# Designing an antibody Fv against a helix-turn-helix protein

The target is a helix-turn-helix domain-containing protein from Alicyclobacillaceae: MTDELLDFKQAAEFLRVSDKVLMKLLQEENVPARKIGNQWRFSKQALINWIAEGNSRDYTKKMRDDT

The starting binder is an antibody Fv: VH: QVQLQESGPGLVKPSETLSVTCTVSGGSIIARNAYWGWIRQPPGKGLEWIGSIFLFGDPKYNPSLKSRVTISVDTSKNQFSLKLSSVTAADTAVYYCARIRLVVVYTPKVEITTPMDHWGQGTLVTVSS VL: DIQMTQSPSTLSASVGDSVTITCRASQSVSSYLAWYQQKPGKAPKLLIYKASILYSGVPSRFSGSGSGTEFTLTISSLQPDDFATYYCQQDYSSPWTFGQGTKLEIK

The target site is largely helical, spanning Phe14 to Glu29 and Lys44 to Met63, with loop residues such as Arg16, Val17 and Gly54 alongside.

Binder residues are marked HC (heavy chain) or LC (light chain) and numbered sequentially along each chain. All structures and effects of substitutions here are computed, not measured. Each variant is compared with the baseline, the best design so far. The first baseline is the starting Fv, which has no reliably modelled position on the target.

## HC Tyr35 to Phe, HC Tyr106 to Lys

Problem: What follows from removing a hydroxyl in CDR-H1 and adding a charge in CDR-H3?

Solution: The variant ranks about the same, and the baseline stays. HC Phe35 lies against target Arg16 and Val17, while HC Lys106 finds no lasting partner.

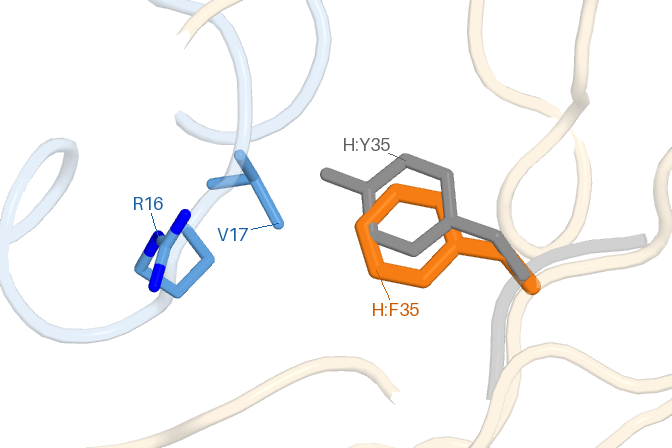
HC Tyr35 to Phe near target Arg16 and Val17, with the old side chain gray, the new one orange and target residues blue. Here and below, any dashes link polar atoms that lie close in one sampled model; the text counts only contacts that most of the models share.

## HC Leu55 to Ala, HC Val110 to Ile

Problem: How does a smaller side chain in CDR-H2 combine with a larger one in CDR-H3?

Solution: The calculation has no real preference, so neither is kept. Binder placement remains too uncertain to assign contacts.

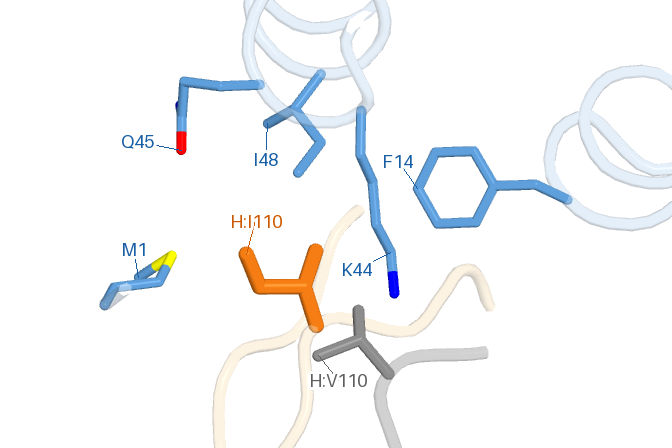
HC Val110 to Ile, with target Phe14, Lys44 and Ile48 among the residues shown.

## HC Gly57 to Ser, HC Leu102 to Tyr

Problem: What do hydroxyl-bearing side chains do in CDR-H2 and CDR-H3?

Solution: The modelled interaction is essentially unchanged, and the baseline stands. Again, no dependable binding arrangement emerges.

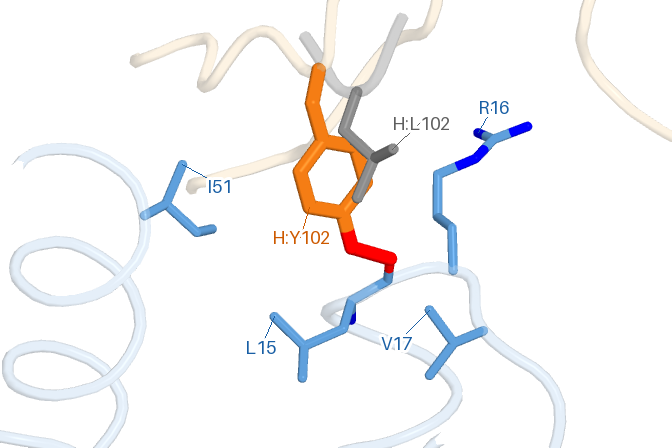
HC Leu102 to Tyr, with target Leu15, Arg16, Val17 and Ile51.

## HC Tyr35 to Ala, LC Tyr92 to Phe

Problem: What happens when CDR-H1 loses a ring and CDR-L3 a hydroxyl?

Solution: The variant ranks level with the baseline and is set aside. With neither reliably docked, this says little about either tyrosine.

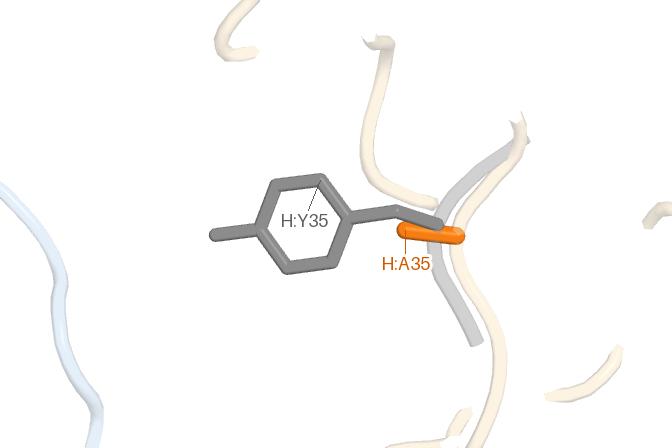
HC Tyr35 to Ala, with the old binder overlaid on the new pose and no target residue near enough to draw.

## HC Arg32 to Leu, HC Asp58 to Glu

Problem: What comes of removing a CDR-H1 charge and lengthening a CDR-H2 acid?

Solution: The pair ranks worse and is dropped. Both models are uncertain, so contacts cannot explain the decline.

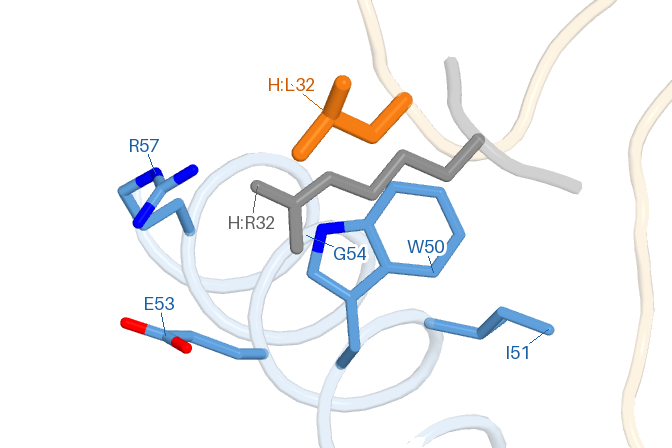
HC Arg32 to Leu, with target Trp50, Glu53 and Gly54 among the residues shown.

## HC Gly57 to Leu, HC Thr113 to Val

Problem: How do added hydrophobic groups in CDR-H2 and CDR-H3 affect the prediction?

Solution: The modelled interaction gets stronger, and this variant becomes the baseline. The binder now has a defined position, with HC Leu57 against target Val21, Lys24 and Leu25. HC Val113 only grazes target Arg16. Leucine plausibly covers a nonpolar patch that glycine and serine cannot, although neither substitution is tested alone.

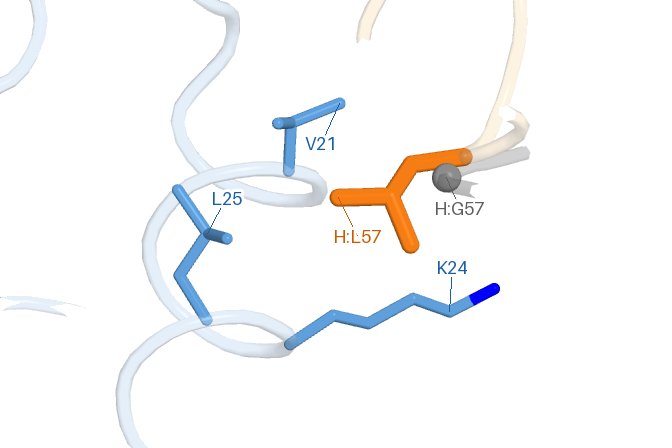
HC Gly57 to Leu, with target Val21, Lys24 and Leu25.

## HC Arg32 to Ile, HC Glu111 to Asp

Problem: What does a branched hydrocarbon in CDR-H1 do alongside a shorter CDR-H3 acid?

Solution: The variant is predicted to bind much more weakly and is discarded. In the baseline, HC Arg32 hydrogen-bonds to the backbone of target Trp50, rests on Trp50 and Gly54, and forms a salt bridge with Glu53. HC Glu111 merely brushes target Phe14. The variant has no reliable placement, perhaps because isoleucine's side chain cannot make arginine's polar contacts.

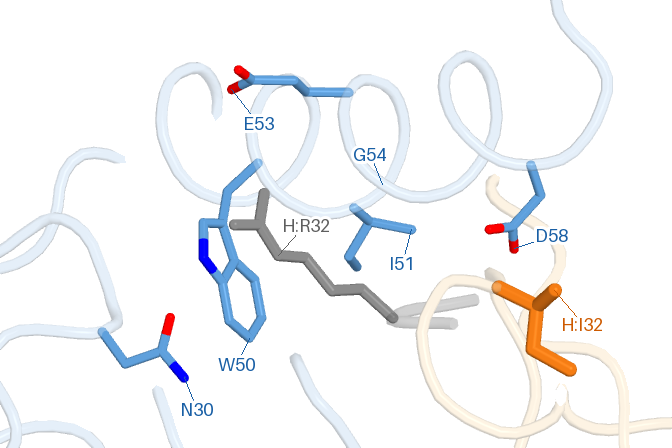
HC Arg32 to Ile, overlaid on the earlier design's pose near target Trp50, Glu53 and Gly54.

## HC Arg32 to Lys, LC Tyr92 to Trp

Problem: What results from exchanging basic residues in CDR-H1 and aromatic ones in CDR-L3?

Solution: The calculation strongly disfavors the pair, leaving the baseline in place. Docking becomes uncertain, so neither the HC Arg32 contacts nor the LC Tyr92 backbone hydrogen bond to target Arg16 can be traced. Lysine keeps the charge but lacks arginine's flat guanidinium group, which may matter, though the bulkier tryptophan could also be responsible.

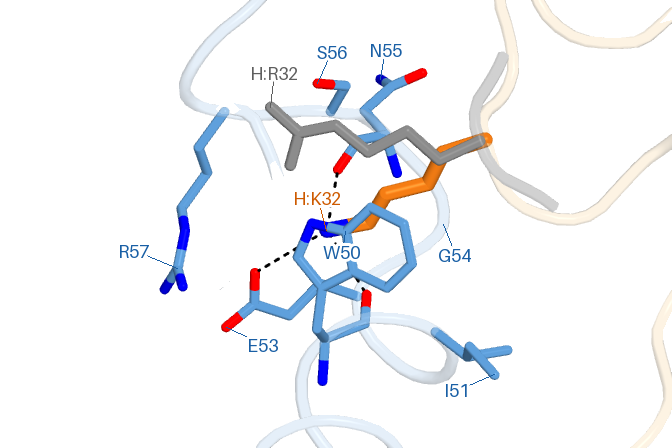
HC Arg32 to Lys, with target Trp50, Glu53 and Gly54 among the residues shown.

## HC Glu111 to Leu, LC Tyr32 to Met, LC Tyr92 to Arg

Problem: How does the design respond when CDR-H3 loses an acid and CDR-L1 and CDR-L3 lose rings?

Solution: It ranks far worse, and nothing is carried forward. The baseline's light contacts, HC Glu111 with target Phe14 and LC Tyr32 with target Arg16, give way to an unresolved interface. LC Tyr92 also borders target Arg16, so an arginine there might be repelled.

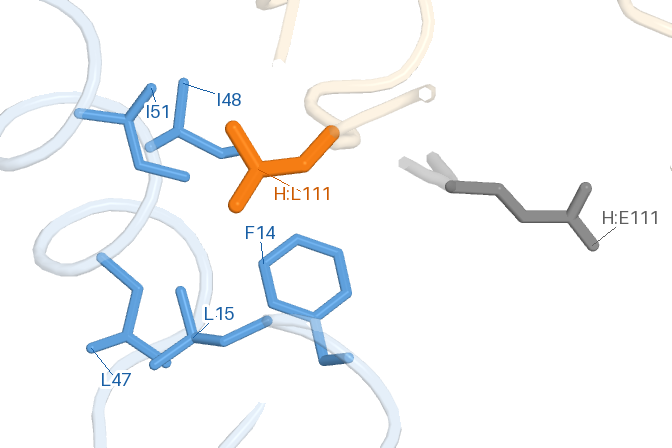
HC Glu111 to Leu, overlaid on the earlier design's pose near target Phe14, Leu15 and Ile48.

## HC Tyr35 to Gln, HC Val110 to Pro

Problem: What is the effect of an amide in CDR-H1 and a proline in CDR-H3?

Solution: The variant is predicted to bind much more tightly and becomes the baseline. HC Gln35 retains tyrosine's hydrogen bond to the target Arg16 backbone. HC Pro110 still meets target Lys44 and Ile48, but lacks valine's contact with Phe14 and backbone hydrogen bond to Lys44. These contacts do not explain the gain. Proline may stiffen the loop in a suitable shape, but its contribution is not isolated.

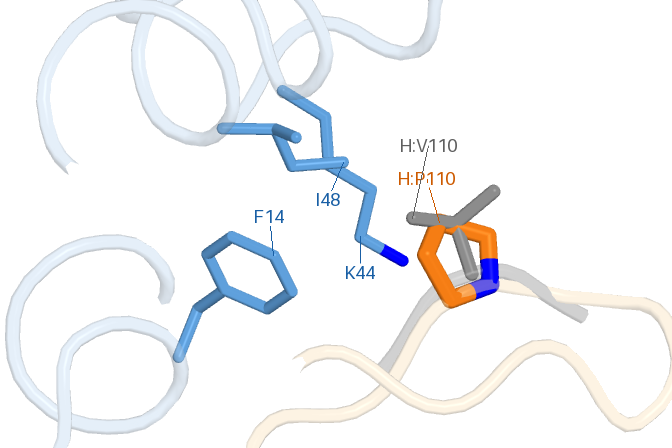
HC Val110 to Pro, with target Phe14, Lys44 and Ile48.

## HC Val104 to Thr, HC Ile112 to Leu

Problem: What happens when one CDR-H3 side chain turns polar and another moves its branch?

Solution: The modelled interaction gets much weaker, so both are dropped. HC Thr104 still touches target Ile48, but brings a hydroxyl to a nonpolar partner. HC Leu112 keeps the contact with target Phe14 and the backbone hydrogen bond to Arg16, while trading packing on Arg16 for Leu15 and Ile51. The binder shifts, suggesting a sensitive fit.

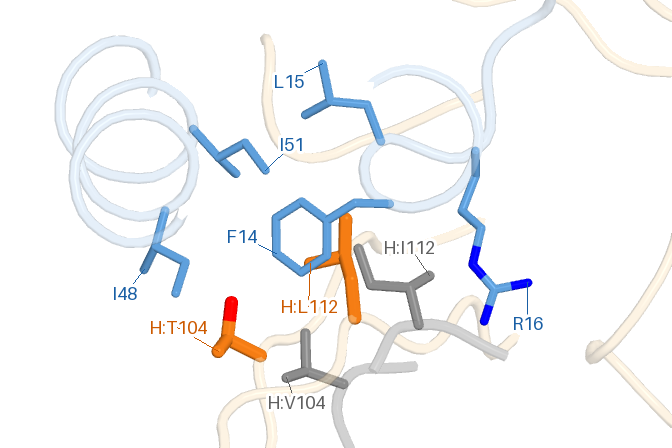
HC Ile112 to Leu and HC Val104 to Thr, with target Phe14, Leu15, Arg16, Ile48 and Ile51.

## HC Arg32 to His, HC Asp58 to Arg, HC Pro110 to Asp

Problem: How does redistributing charge across all three HC loops play out?

Solution: This combination is heavily disfavored by the calculation, and the baseline holds. HC His32 preserves the contacts with target Trp50 and Gly54. HC Asp110 touches target Ile48 and makes a backbone hydrogen bond to Lys44, and new packing appears elsewhere on target Ile51 and Gly54. However, HC Asp58's salt bridges to target Lys20 and Lys24 vanish, and HC Arg58 puts positive charge beside Lys20. That reversal is a likely cost, as may be the loss of proline.

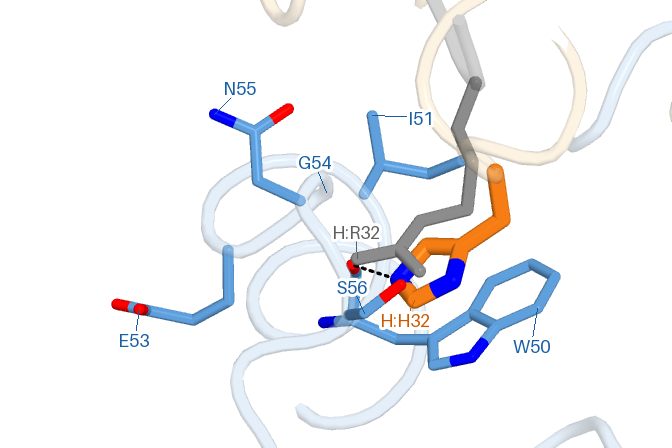
HC Arg32 to His, with target Trp50, Glu53 and Gly54 among the residues shown.

## HC Val104 to Ile, HC Thr114 to Asp

Problem: What do an extra carbon and an extra acid do in CDR-H3?

Solution: Predicted binding is far weaker, and neither is retained. HC Ile104 stays on target Ile48, and HC Asp114 adds a salt bridge to its existing contact with target Arg16. But HC Gln35 and HC Ile112 lose their hydrogen bonds to Arg16, and HC Arg32 leaves target Gly54. The new ion pair apparently cannot offset the disruption.

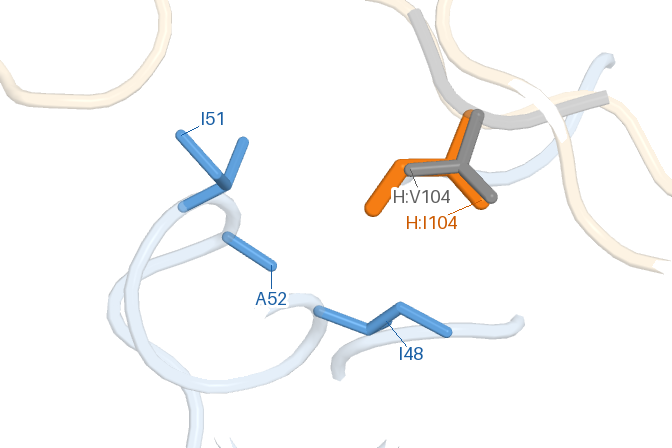
HC Val104 to Ile, with the old binder overlaid on the new pose near target Ile48, Ile51 and Ala52.

## HC Arg32 to Lys, HC Lys60 to His, LC Tyr32 to Ser

Problem: What follows from swapping basic residues in CDR-H1 and CDR-H2 while trimming CDR-L1?

Solution: The variant ranks much worse and is not kept. In the baseline, HC Arg32 engages target Trp50 and Gly54, LC Tyr32 leans on target Arg16, and HC Lys60 just reaches it. The variant cannot be placed reliably. Serine offers little packing surface, and HC Lys32 again accompanies a steep decline, but the causes cannot be separated.

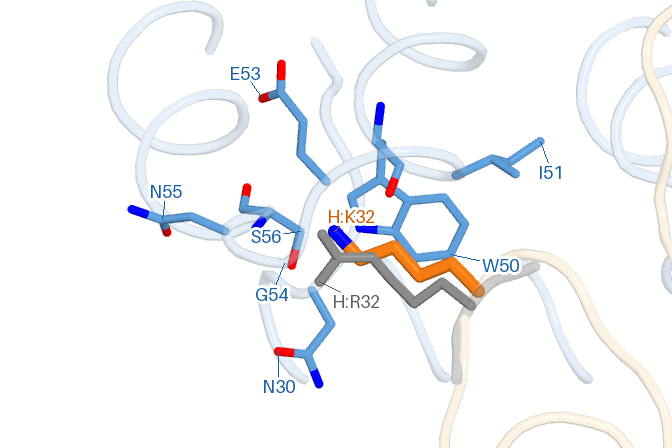
HC Arg32 to Lys, overlaid on the earlier design's pose near target Trp50, Glu53 and Gly54.

## HC Ile30 to Leu, HC Gln35 to Phe, HC Met116 to Ile

Problem: What do two hydrophobic substitutions in CDR-H1 and one in CDR-H3 bring?

Solution: The calculation favors this variant, making it the baseline. HC Leu30 reaches target Tyr59, where isoleucine had no persistent contact. HC Phe35 exchanges glutamine's hydrogen bond for packing against target Arg16 and Val17. HC position 116 has no stable contact before or after. Added nonpolar packing may explain the gain, though HC Phe35 brought none with its earlier companions.

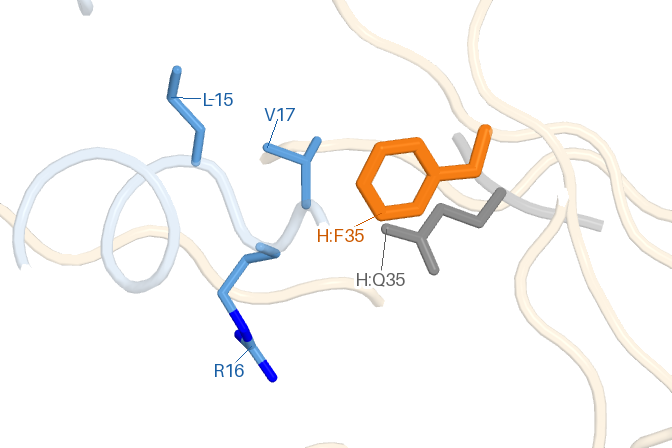
HC Gln35 to Phe, with target Leu15, Arg16 and Val17.

## The resulting design

The best design carries HC Leu30, Phe35, Leu57, Pro110, Val113 and Ile116. It ranks far better than the start and has a confidently predicted interface.

Its sequence is: VH: QVQLQESGPGLVKPSETLSVTCTVSGGSILARNAFWGWIRQPPGKGLEWIGSIFLFLDPKYNPSLKSRVTISVDTSKNQFSLKLSSVTAADTAVYYCARIRLVVVYTPKPEIVTPIDHWGQGTLVTVSS VL: DIQMTQSPSTLSASVGDSVTITCRASQSVSSYLAWYQQKPGKAPKLLIYKASILYSGVPSRFSGSGSGTEFTLTISSLQPDDFATYYCQQDYSSPWTFGQGTKLEIK

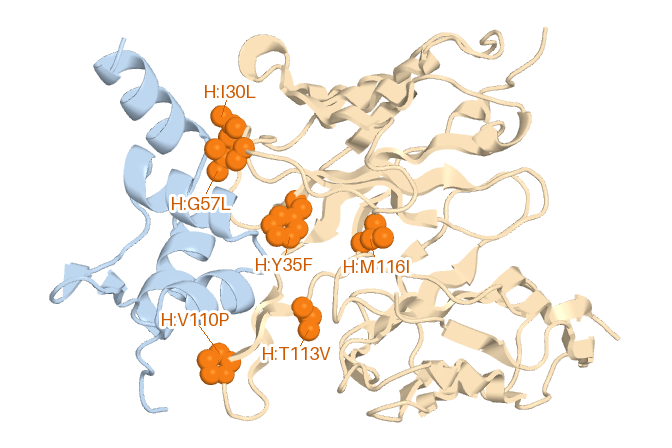
The whole final complex, with the target pale blue, the binder pale orange and side chains that differ from the start as orange spheres.

## What the predictions favor

Target Arg16 is the hub. The models surround it with packing from HC Phe35, Ile112 and Thr114 and LC Tyr32, and with hydrogen bonds involving backbone atoms from HC Lys60 and Ile112 and LC Asp91 and Tyr92.

Nonpolar patches favor fitted hydrophobic side chains. HC Leu57 covers target Val21 and Leu25, HC Phe54 meets target Val17, Leu25 and Trp50, and HC Leu30 and Phe56 share target Tyr59. In CDR-H3, HC Val104 and Pro110 flank target Ile48, while HC Ile112 meets target Phe14 and Leu15. The predictions also favor an acid at HC 58, facing target Lys20 and Lys24, and arginine at HC 32, against target Trp50 and Gly54.

Every variant replacing HC Arg32 is disfavored, as are those placing positive charge at HC 58, reshaping HC Val104 or Ile112, or replacing the LC tyrosines of the docked design. Because these substitutions come in combinations, treat them as cautions about positions, not proven individual effects.